Mutations of a Nanobody Directed at a CBS Domain-Containing Protein

The target, a CBS domain-containing protein from Planctomycetota: MLEAKDIMTKQVVCIKKDTPIFEAIRLMADNNITGIPVVKDDRTLVGMLSEQDVLRLFHTYDDEKDRTVNDFMTQPAIHFEEHELLLDVCYCLRDNSIRRVPVTSNGKVTGVISRSDILKCIIKQAEKNNLQKAGKSK

The starting nanobody, numbered sequentially along the chain: EVQLVESGGGLVQAGESLRLSCAASGSTSSNFAAGWYRQPPGKQREGVAAIHDEVLAAYAESVKGRFAISKANAKNTVYLQMNSLRPEDTAVYYCKVRFGSQPYWGQGTQVTVSS

Predicted complex (target, then binder):
């Protein structure tokens, strides 16, 4: 059975809690990402900054010079260790209406899983099953 | 607060069976995701089995066909039936349940399989 590490995207954009909030917003917009893991220098996961978190900024914009990711991030971050089973990840994304979760190894970010990653996995499994049905599976 | 109580571990001979239980108490809900994980000596924790609906279950390759996960939603309890045990199944076994967005972990129960 597939584990989180088997389907995760390994090239992960991360930010730090002291990153200026508008820099984080630009990063999300420029890279078209809905959530960014917040990490320490050693990549230890400390939180998650989502689109939903930054939309809250609209009502707290009166002193944006000093605002950082730390002021807006969600803690604790919903996340999974690399060895956790993909079925648990899938249900977590569905049941909690979230689009991405960080994947960690001993608490340090090594990847992310998005709904897109799961869709790609479903397509791969369907294609593999069709080849087996056609008698071409090796 | 949710608390998990694991039971059913112990020392057995290779080829024997054990049944682990994990009962959740406290502020729970009628629907939950659950899984079993294990940490072999000197290794990282690894996934064993997961279940969300009483019908849909997934297993690690190393235990497929030998282990069976089930749950009783009315009792907030998850089970792991472990058949044909091997020495490499020796580990501390942890249950994990998720009520909504909140994961809860058991404290672990030792399973030791001697040859």
């Amino acid at each position: 059975m597939l584990e989180a590490k088997d389907i995760m995207t390994k090239q992960v954009v991360c930010i730090k809690k002291d990153t200026p909030i508008f820099e984080a917003i630009r990063l999300m917009a420029d890279n078209n990402i809905t959530g960014i893991p917040v990490v320490k220098d050693d990549r230890t996961l400390v939180g998650m900054l989502s689109e939903q978190d930054v939309l809250r900024l609209f009502h707290t914009y009166d002193d944006e010079k000093d605002r950082t990711v730390n002021d807006f991030m969600t803690q604790p971050a919903i996340h999974f260790e690399e060895h956790e089973l993909l079925l648990d990840v899938c249900y977590c994304l569905r049941d909690n209406s979230i689009r991405r979760v960080p994947v960690t190894s001993n608490g340090k970010v090594t990847g992310v899983i998005s709904r897109s990653d799961i869709l790609k996995c479903i397509i791969k499994q369907a294609e593999k099953n069709n080849l087996q049905k056609a008698g071409k599976s090796k | 607060e949710v608390q998990l109580v694991e039971s059913g571990g112990g020392l057995v001979q290779a080829g024997e069976s054990l049944r682990l239980s994990c009962a959740a108490s406290g502020s729970t809900s009628s629907n939950f995701a659950a899984g079993w994980y294990r940490q072999p000596p000197g290794k990282q924790r690894e996934g064993v089995a997961a279940i969300h609906d009483e019908v849909l279950a997934a297993y690690a390759e190393s235990v497929k066909g030998r282990f069976a996960i089930s749950k009783a939603n009315a009792k907030n309890t998850v089970y792991l039936q472990m058949n044909s045990l091997r020495p490499e199944d020796t580990a501390v076994y942890y249950c994990k349940v998720r009520f909504g967005s909140q994961p809860y972990w058991g404290q672990g129960t030792q399973v030791t399989v001697s040859s």

All structures and binding outcomes described here are computed predictions, not laboratory measurements.

(1) The affinity of the A57S, Y59S, R98V mutant is estimated to be lower than that of the starting nanobody, which remains the baseline. The mutations add a hydroxyl and remove an aromatic ring in CDR2, and take a positive charge from CDR3. Neither sequence can be placed reliably on the target, so no contact explains the decline.

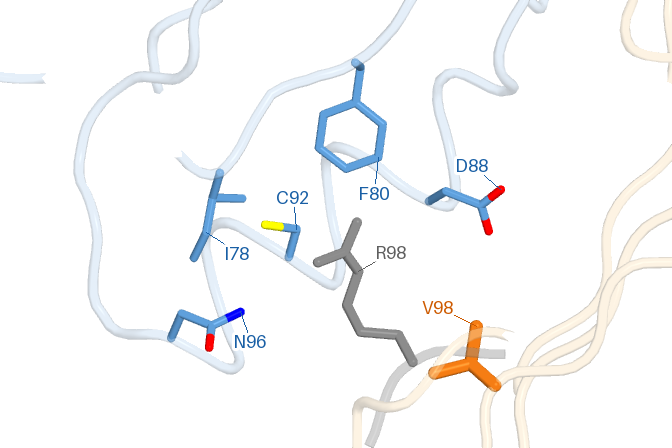
R98V is shown near target Ile78, Phe80 and Asp88, with the old side chain in gray, the new one in orange and target residues in blue. Here and below, any dashes link polar atoms that lie close in one sampled model; the text goes by what most predictions agree on, which may be fewer bonds.

(2) For the H52R, R98P mutant, the predicted result is a loss of binding relative to the baseline. Arginine brings a long, charged side chain to CDR2, while proline constrains the CDR3 backbone. The binding geometry stays uncertain, leaving the cause open, and both mutations are dropped.

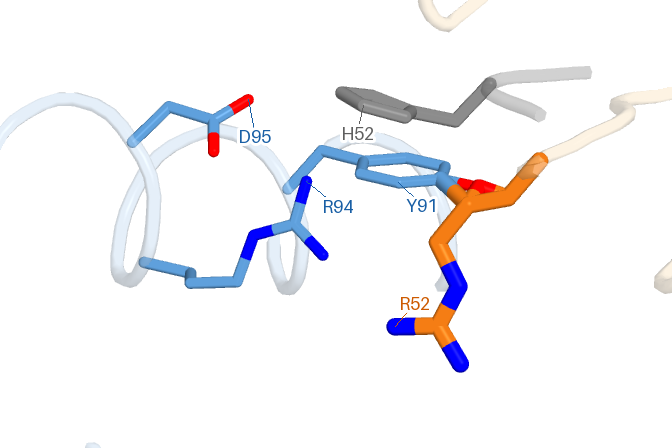
H52R is shown with target Tyr91, Arg94 and Asp95.

(3) Next to the baseline, the F32Q, L56F mutant is predicted to bind better, and it becomes the new baseline. A defined pose now emerges, although the mutated residues hardly take part: Gln32 in CDR1 has no persistent contact, and Phe56 in CDR2 only grazes target Tyr91. These contacts do not account for the gain, and neither mutation can be credited alone.

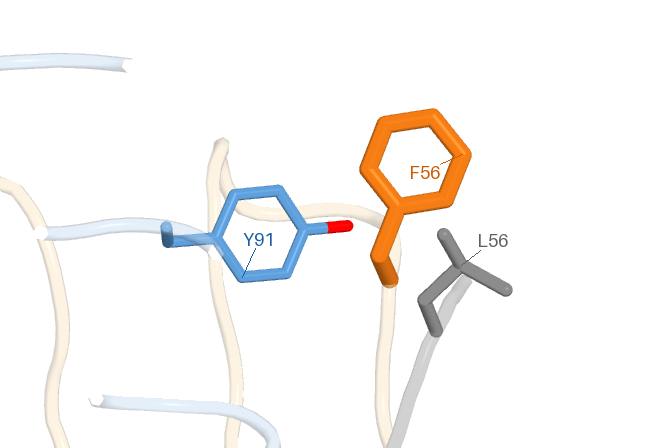
L56F is shown beside target Tyr91.

(4) With A58R, K96F and R98W in the sequence, predicted affinity is far lower, and the baseline is kept. In its CDR3, Lys96 forms salt bridges with target Glu84 and Asp88, while Arg98 pairs with Glu84, packs against Phe80 and hydrogen-bonds to the His79 backbone. The mutant has no reliable pose. Aromatic rings cannot replace those charge pairs, a likely cause, though arginine may also be too large where the binder's Ala58 brushes target Met1 and Leu87.

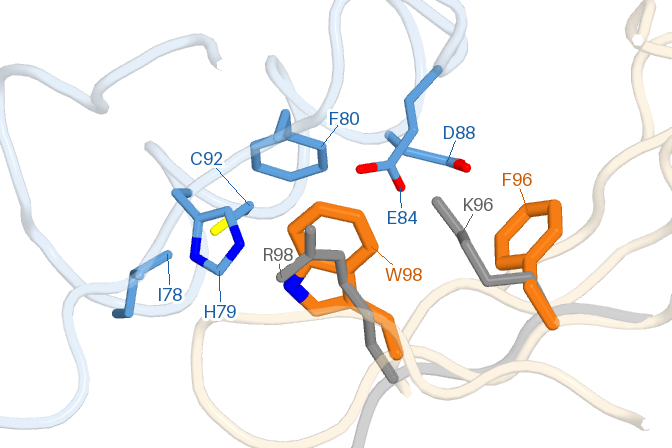
R98W and K96F are superimposed on the earlier design's pose, with target His79, Phe80, Glu84 and Asp88.

(5) Set against the baseline, the F56M, A58I, S101L mutant is modelled as the weaker binder and is discarded. In the baseline, Phe56 and Ala58 of CDR2 touch the target only lightly, and Ser101 of CDR3 rests against target Ile78. Leucine might seem a suitable neighbour for isoleucine, but the mutant's placement is uncertain and the three effects cannot be separated.

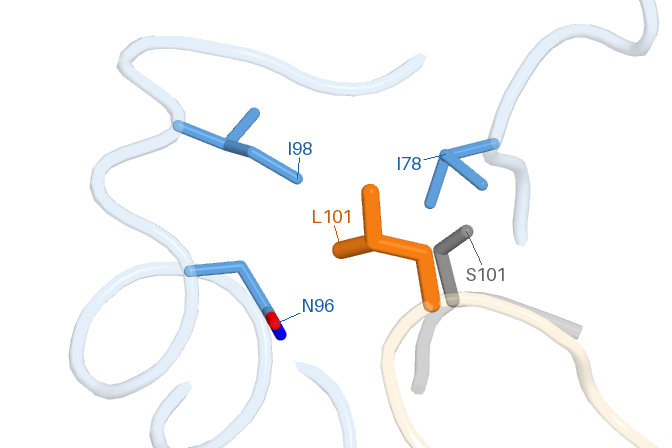
S101L is shown with target Ile78, Asn96 and Ile98.

(6) The Q102R mutant's affinity is estimated to be below that of the baseline, which stands. Gln102 in CDR3 has no lasting contact with the target, yet replacing it with arginine leaves the pose unresolved. No direct interaction explains this, and an indirect effect on the loop is possible.

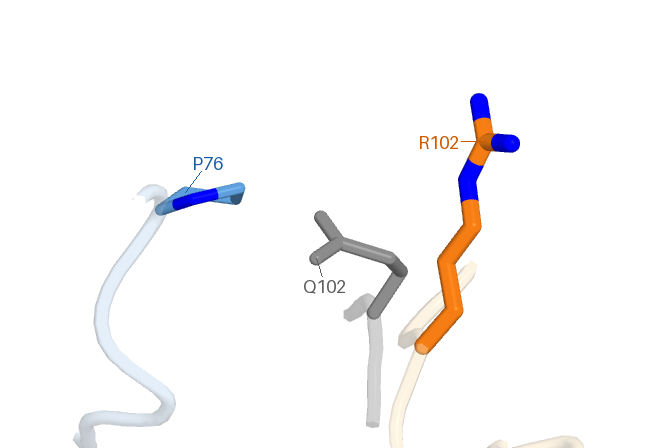
Q102R is shown with target Pro76.

(7) For the A50R, D53S mutant, the computed result is a large loss of binding, and neither CDR2 mutation is retained. The baseline's Ala50 lies lightly against target Met1, Leu85, Leu87 and Asp88, and its Asp53 forms a salt bridge with target Arg94. The mutant finds no dependable orientation. Arginine may crowd a largely nonpolar spot, and serine gives up the charge that complements Arg94; either could be responsible.

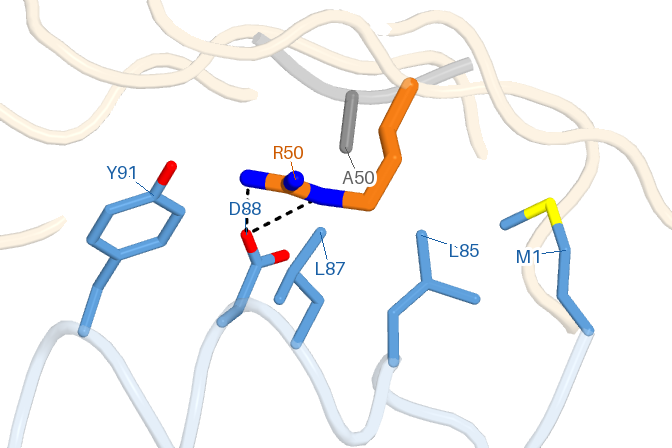
A50R is shown among target Met1, Leu85, Leu87, Asp88 and Tyr91.

(8) Next to the baseline, the R98Y, S101Q mutant is predicted to bind about equally well, and it is not adopted. The pose shifts. Tyr98 hydrogen-bonds to target Asp88 and packs on Tyr91, in place of the arginine's contacts with His79, Phe80 and Glu84. Gln101 leaves target Ile78 to lie against Tyr91 and hydrogen-bond to Arg94. Elsewhere, the binder's Ala33 and Ala58 gain packing on target Leu87 and Leu2, respectively, and its Gly47 makes a backbone hydrogen bond with target His83. Binder His52 loses target Tyr91, binder Ala60 loses target Met1, and binder Lys96 loses its bridge to target Glu84. The gains and losses appear to cancel.

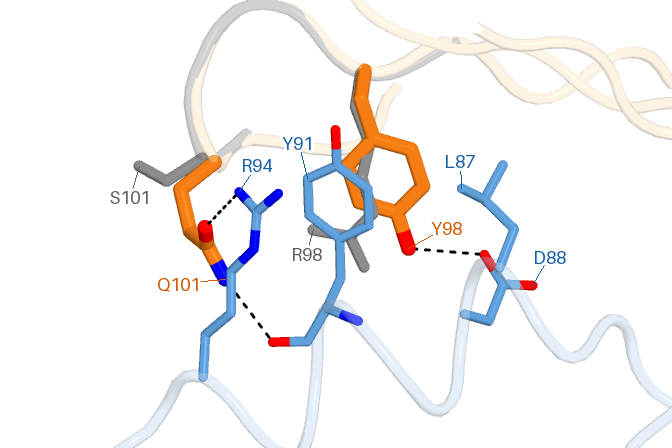
R98Y and S101Q are shown near target Asp88, Tyr91 and Arg94, with the old binder superimposed on the new pose.

(9) Once Q32D, K96P and S101T are introduced, affinity is expected to be lower, so the baseline is unchanged. The binder's Gln32 has no steady partner to lose, and threonine is a modest enlargement of Ser101 beside target Ile78. Proline, however, removes the charge that engages target Glu84 and Asp88. That is a plausible cause, but it is not isolated, and the mutant's pose is undetermined.

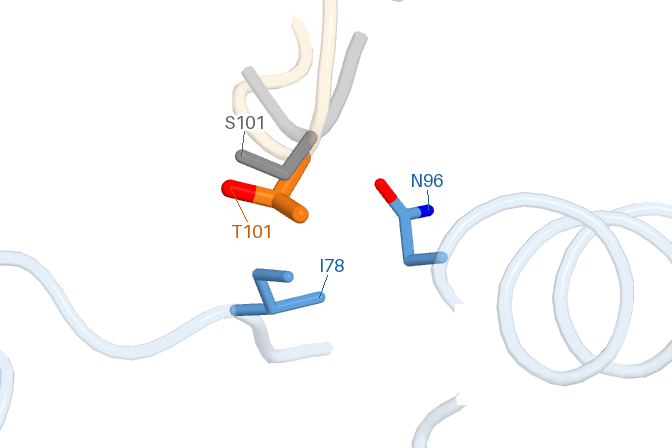
S101T is overlaid on the earlier design's pose, with target Ile78 and Asn96.

(10) Compared with the baseline, the H52I, R98M mutant is modelled to bind more weakly and is set aside. Isoleucine removes the CDR2 ring that packs on target Tyr91. Methionine keeps much of arginine's reach, but offers neither a charge for target Glu84 nor a donor for the His79 backbone. Both losses may contribute, and no clear binding mode remains.

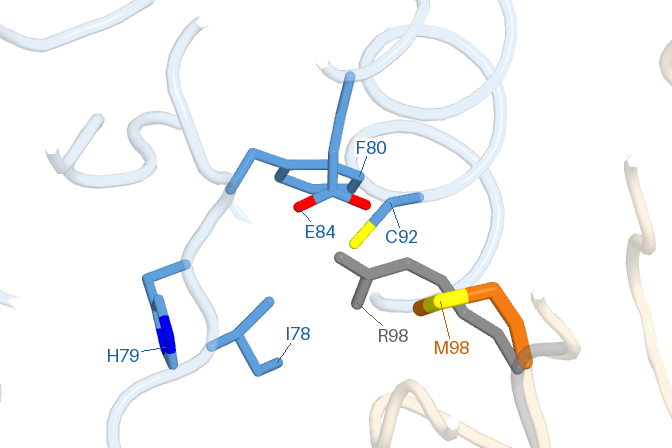
R98M is placed on the earlier design's pose, with target His79, Phe80 and Glu84.

(11) The H52Y, G100V mutant's affinity is estimated to be higher than that of the baseline, which it replaces. Where the binder's His52 packs only on target Tyr91, Tyr52 lies against Leu87, Asp88 and Tyr91 and hydrogen-bonds to both the side chain and backbone of Asp88. A larger ring tipped with a hydroxyl seems well suited to this partly nonpolar, partly acidic helix surface. Val100 in CDR3 merely skims target Asn96, as glycine does. The contacts thus point to tyrosine, although the mutations are not tested apart.

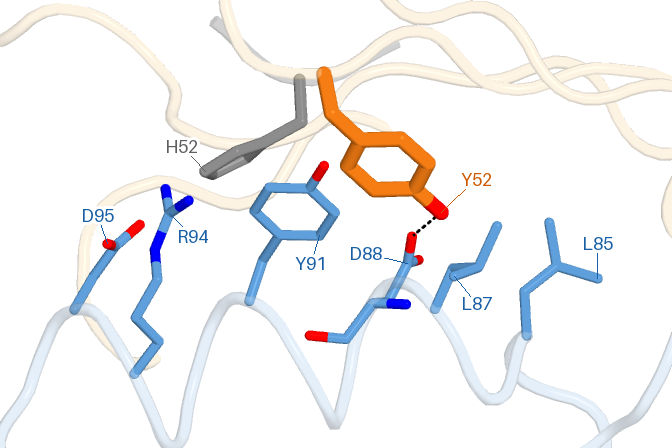
H52Y is shown with target Leu87, Asp88 and Tyr91.

(12) For the Q32N, R98K mutant, the prediction is a large loss of binding, and the baseline is retained. Asparagine shortens a CDR1 side chain with no regular target contact. Lysine preserves the charge of Arg98 but lacks its flat guanidinium group, and the nanobody no longer settles convincingly on the target. Suspicion falls on binder position 98, though this pair cannot establish it.

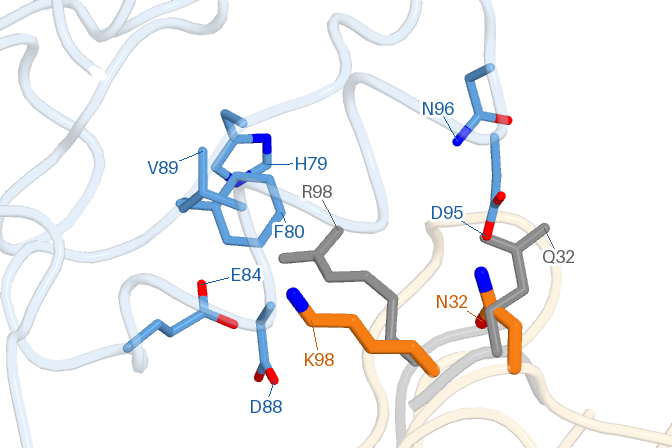
R98K and Q32N are overlaid on the earlier design's pose, with target His79, Phe80, Glu84 and Asp88.

(13) Next to the baseline, the Y52L, Y59W mutant is predicted to bind far worse and is not carried forward. Leucine has neither the ring that spans target Leu87 and Tyr91 nor the hydroxyl for Asp88. Tryptophan adds bulk where the binder's Tyr59 just reaches target Met1. The pose becomes unreliable, more probably through the loss of Tyr52, although tryptophan may share the cause.

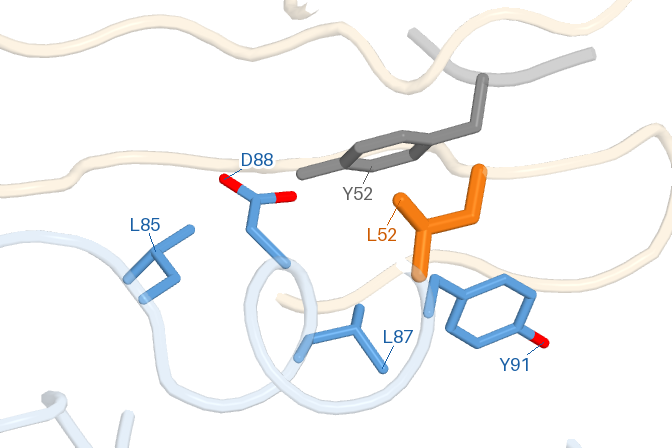
Y52L is shown with target Leu85, Leu87, Asp88 and Tyr91.

(14) With R98K alone, predicted affinity is far lower, and the baseline keeps its arginine. This mutation is therefore enough to unsettle the pose without Q32N. Positive charge by itself appears insufficient here. Arginine's longer reach and broad, planar tip probably let it bridge to target Glu84, bond to the His79 backbone and lie against Phe80 all at once.

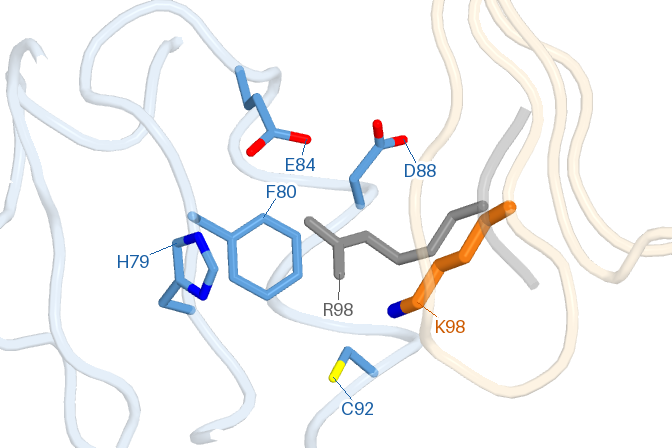
R98K is superimposed on the earlier design's pose, with target His79, Phe80 and Glu84.

(15) Set against the baseline, the S101I mutant is modelled as the tighter binder and takes its place. Serine packs only on target Ile78, whereas Ile101 covers both Pro76 and Ile78 and makes a backbone-to-backbone hydrogen bond with His79. Its branched, nonpolar side chain likely fits this loop and may favor an extended backbone. Leucine and threonine here came with other mutations, so their poorer results do not show that only isoleucine can serve.

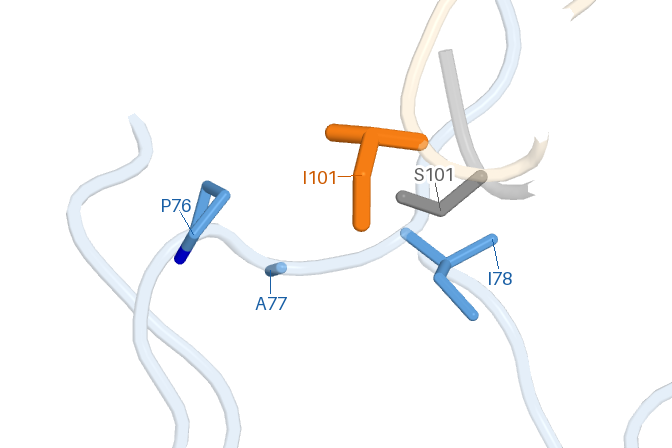
S101I is shown beside target Pro76, Ala77 and Ile78.

(16) The affinity of the A33S, A34V, Q102R mutant is estimated to exceed that of the baseline, and all three mutations are kept. In CDR1, Ser33 turns alanine's faint contact with target Asp88 into a hydrogen bond, and the binder's framework Tyr37 gains one to the same residue. Val34, like alanine, has no steady target contact, and Arg102, like glutamine, only brushes target His79. The added bonds to Asp88 plausibly explain the gain. Q102R, unfavorable alone in an earlier baseline, may simply be tolerated here.

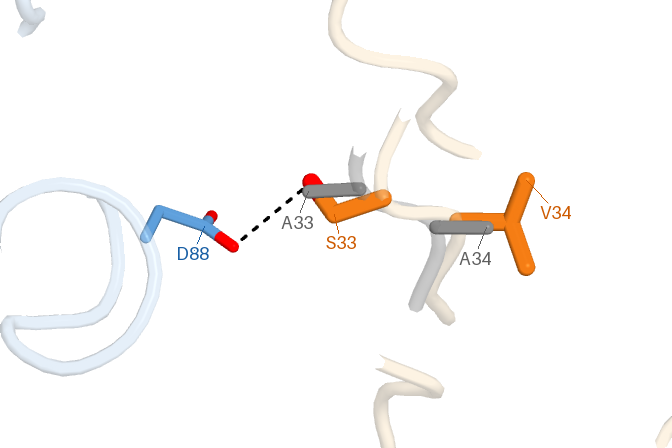
A33S and A34V are shown with target Asp88.

(17) For the T28S, F99R, P103A mutant, the computed result is a gain in binding, and it becomes the baseline. Binder positions 28 in CDR1 and 99 in CDR3 make no consistent target contact before or after. Ala103 touches target Glu81 and Glu84 more lightly than proline does. The contacts do not explain the improvement, though a change in loop shape or overall charge might.

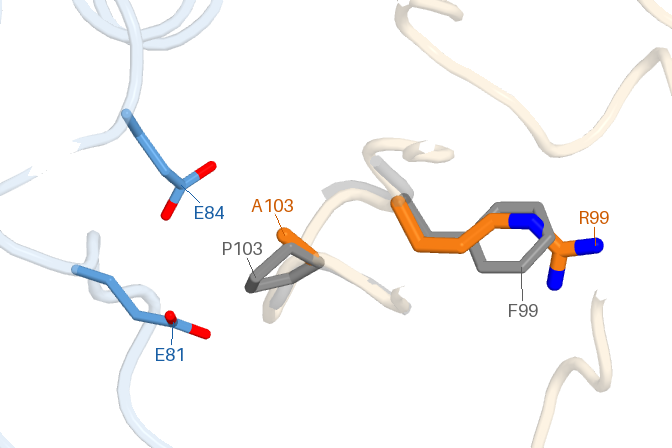
P103A and F99R are shown with target Glu81 and Glu84.

This last mutant is the best design overall, with a confidently modelled interface and far better predicted binding than the start. It carries T28S, F32Q, A33S, A34V, H52Y, L56F, F99R, G100V, S101I, Q102R and P103A.

The final sequence: EVQLVESGGGLVQAGESLRLSCAASGSSSSNQSVGWYRQPPGKQREGVAAIYDEVFAAYAESVKGRFAISKANAKNTVYLQMNSLRPEDTAVYYCKVRRVIRAYWGQGTQVTVSS

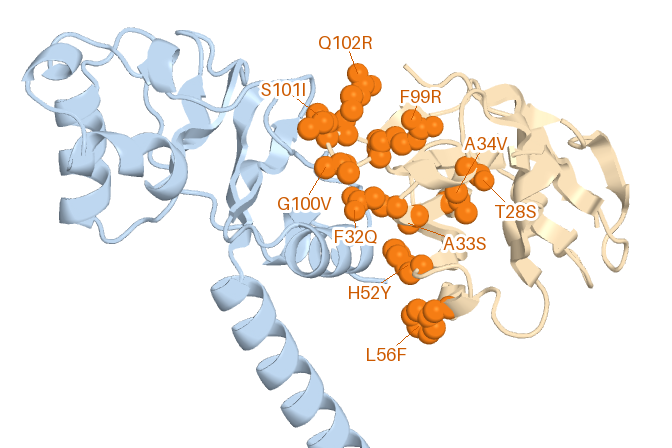
The whole final complex is shown with the target in pale blue, the binder in pale orange and side chains that differ from the start as orange spheres.

Against the target's acidic Glu84 and Asp88, the predictions favor positive charges and hydrogen-bond donors. The binder's Lys96 bridges both, its Arg98 pairs with Glu84 while holding His79 and Phe80, and the hydroxyls of its Ser33, Tyr37 and Tyr52 converge on Asp88. Along the target helix, they favor an aromatic ring at binder position 52 to cover Leu87 and Tyr91. An acid at binder position 53 complements target Arg94, despite lying near the like-charged Asp95.

At the target loop bearing Pro76 and Ile78, the predictions favor branched nonpolar side chains, supplied in the final design by Ile101 and Val100 respectively, with Ile101 also bonding to the target's His79 backbone. The binder's framework completes the interface: Tyr37, Arg45 and Trp105 pack on target His83, while Trp105 and Gln44 hydrogen-bond to target Glu81 and Lys5, respectively.

The clearest change to avoid is lysine in place of the binder's Arg98; only tyrosine, paired with Gln101 in a shifted pose, matches arginine's predicted binding. On the less certain evidence of combined mutations, the predictions also disfavor removing the charge of binder Lys96 or Asp53, placing an aliphatic residue at position 52, and enlarging the small side chains at positions 50 and 58.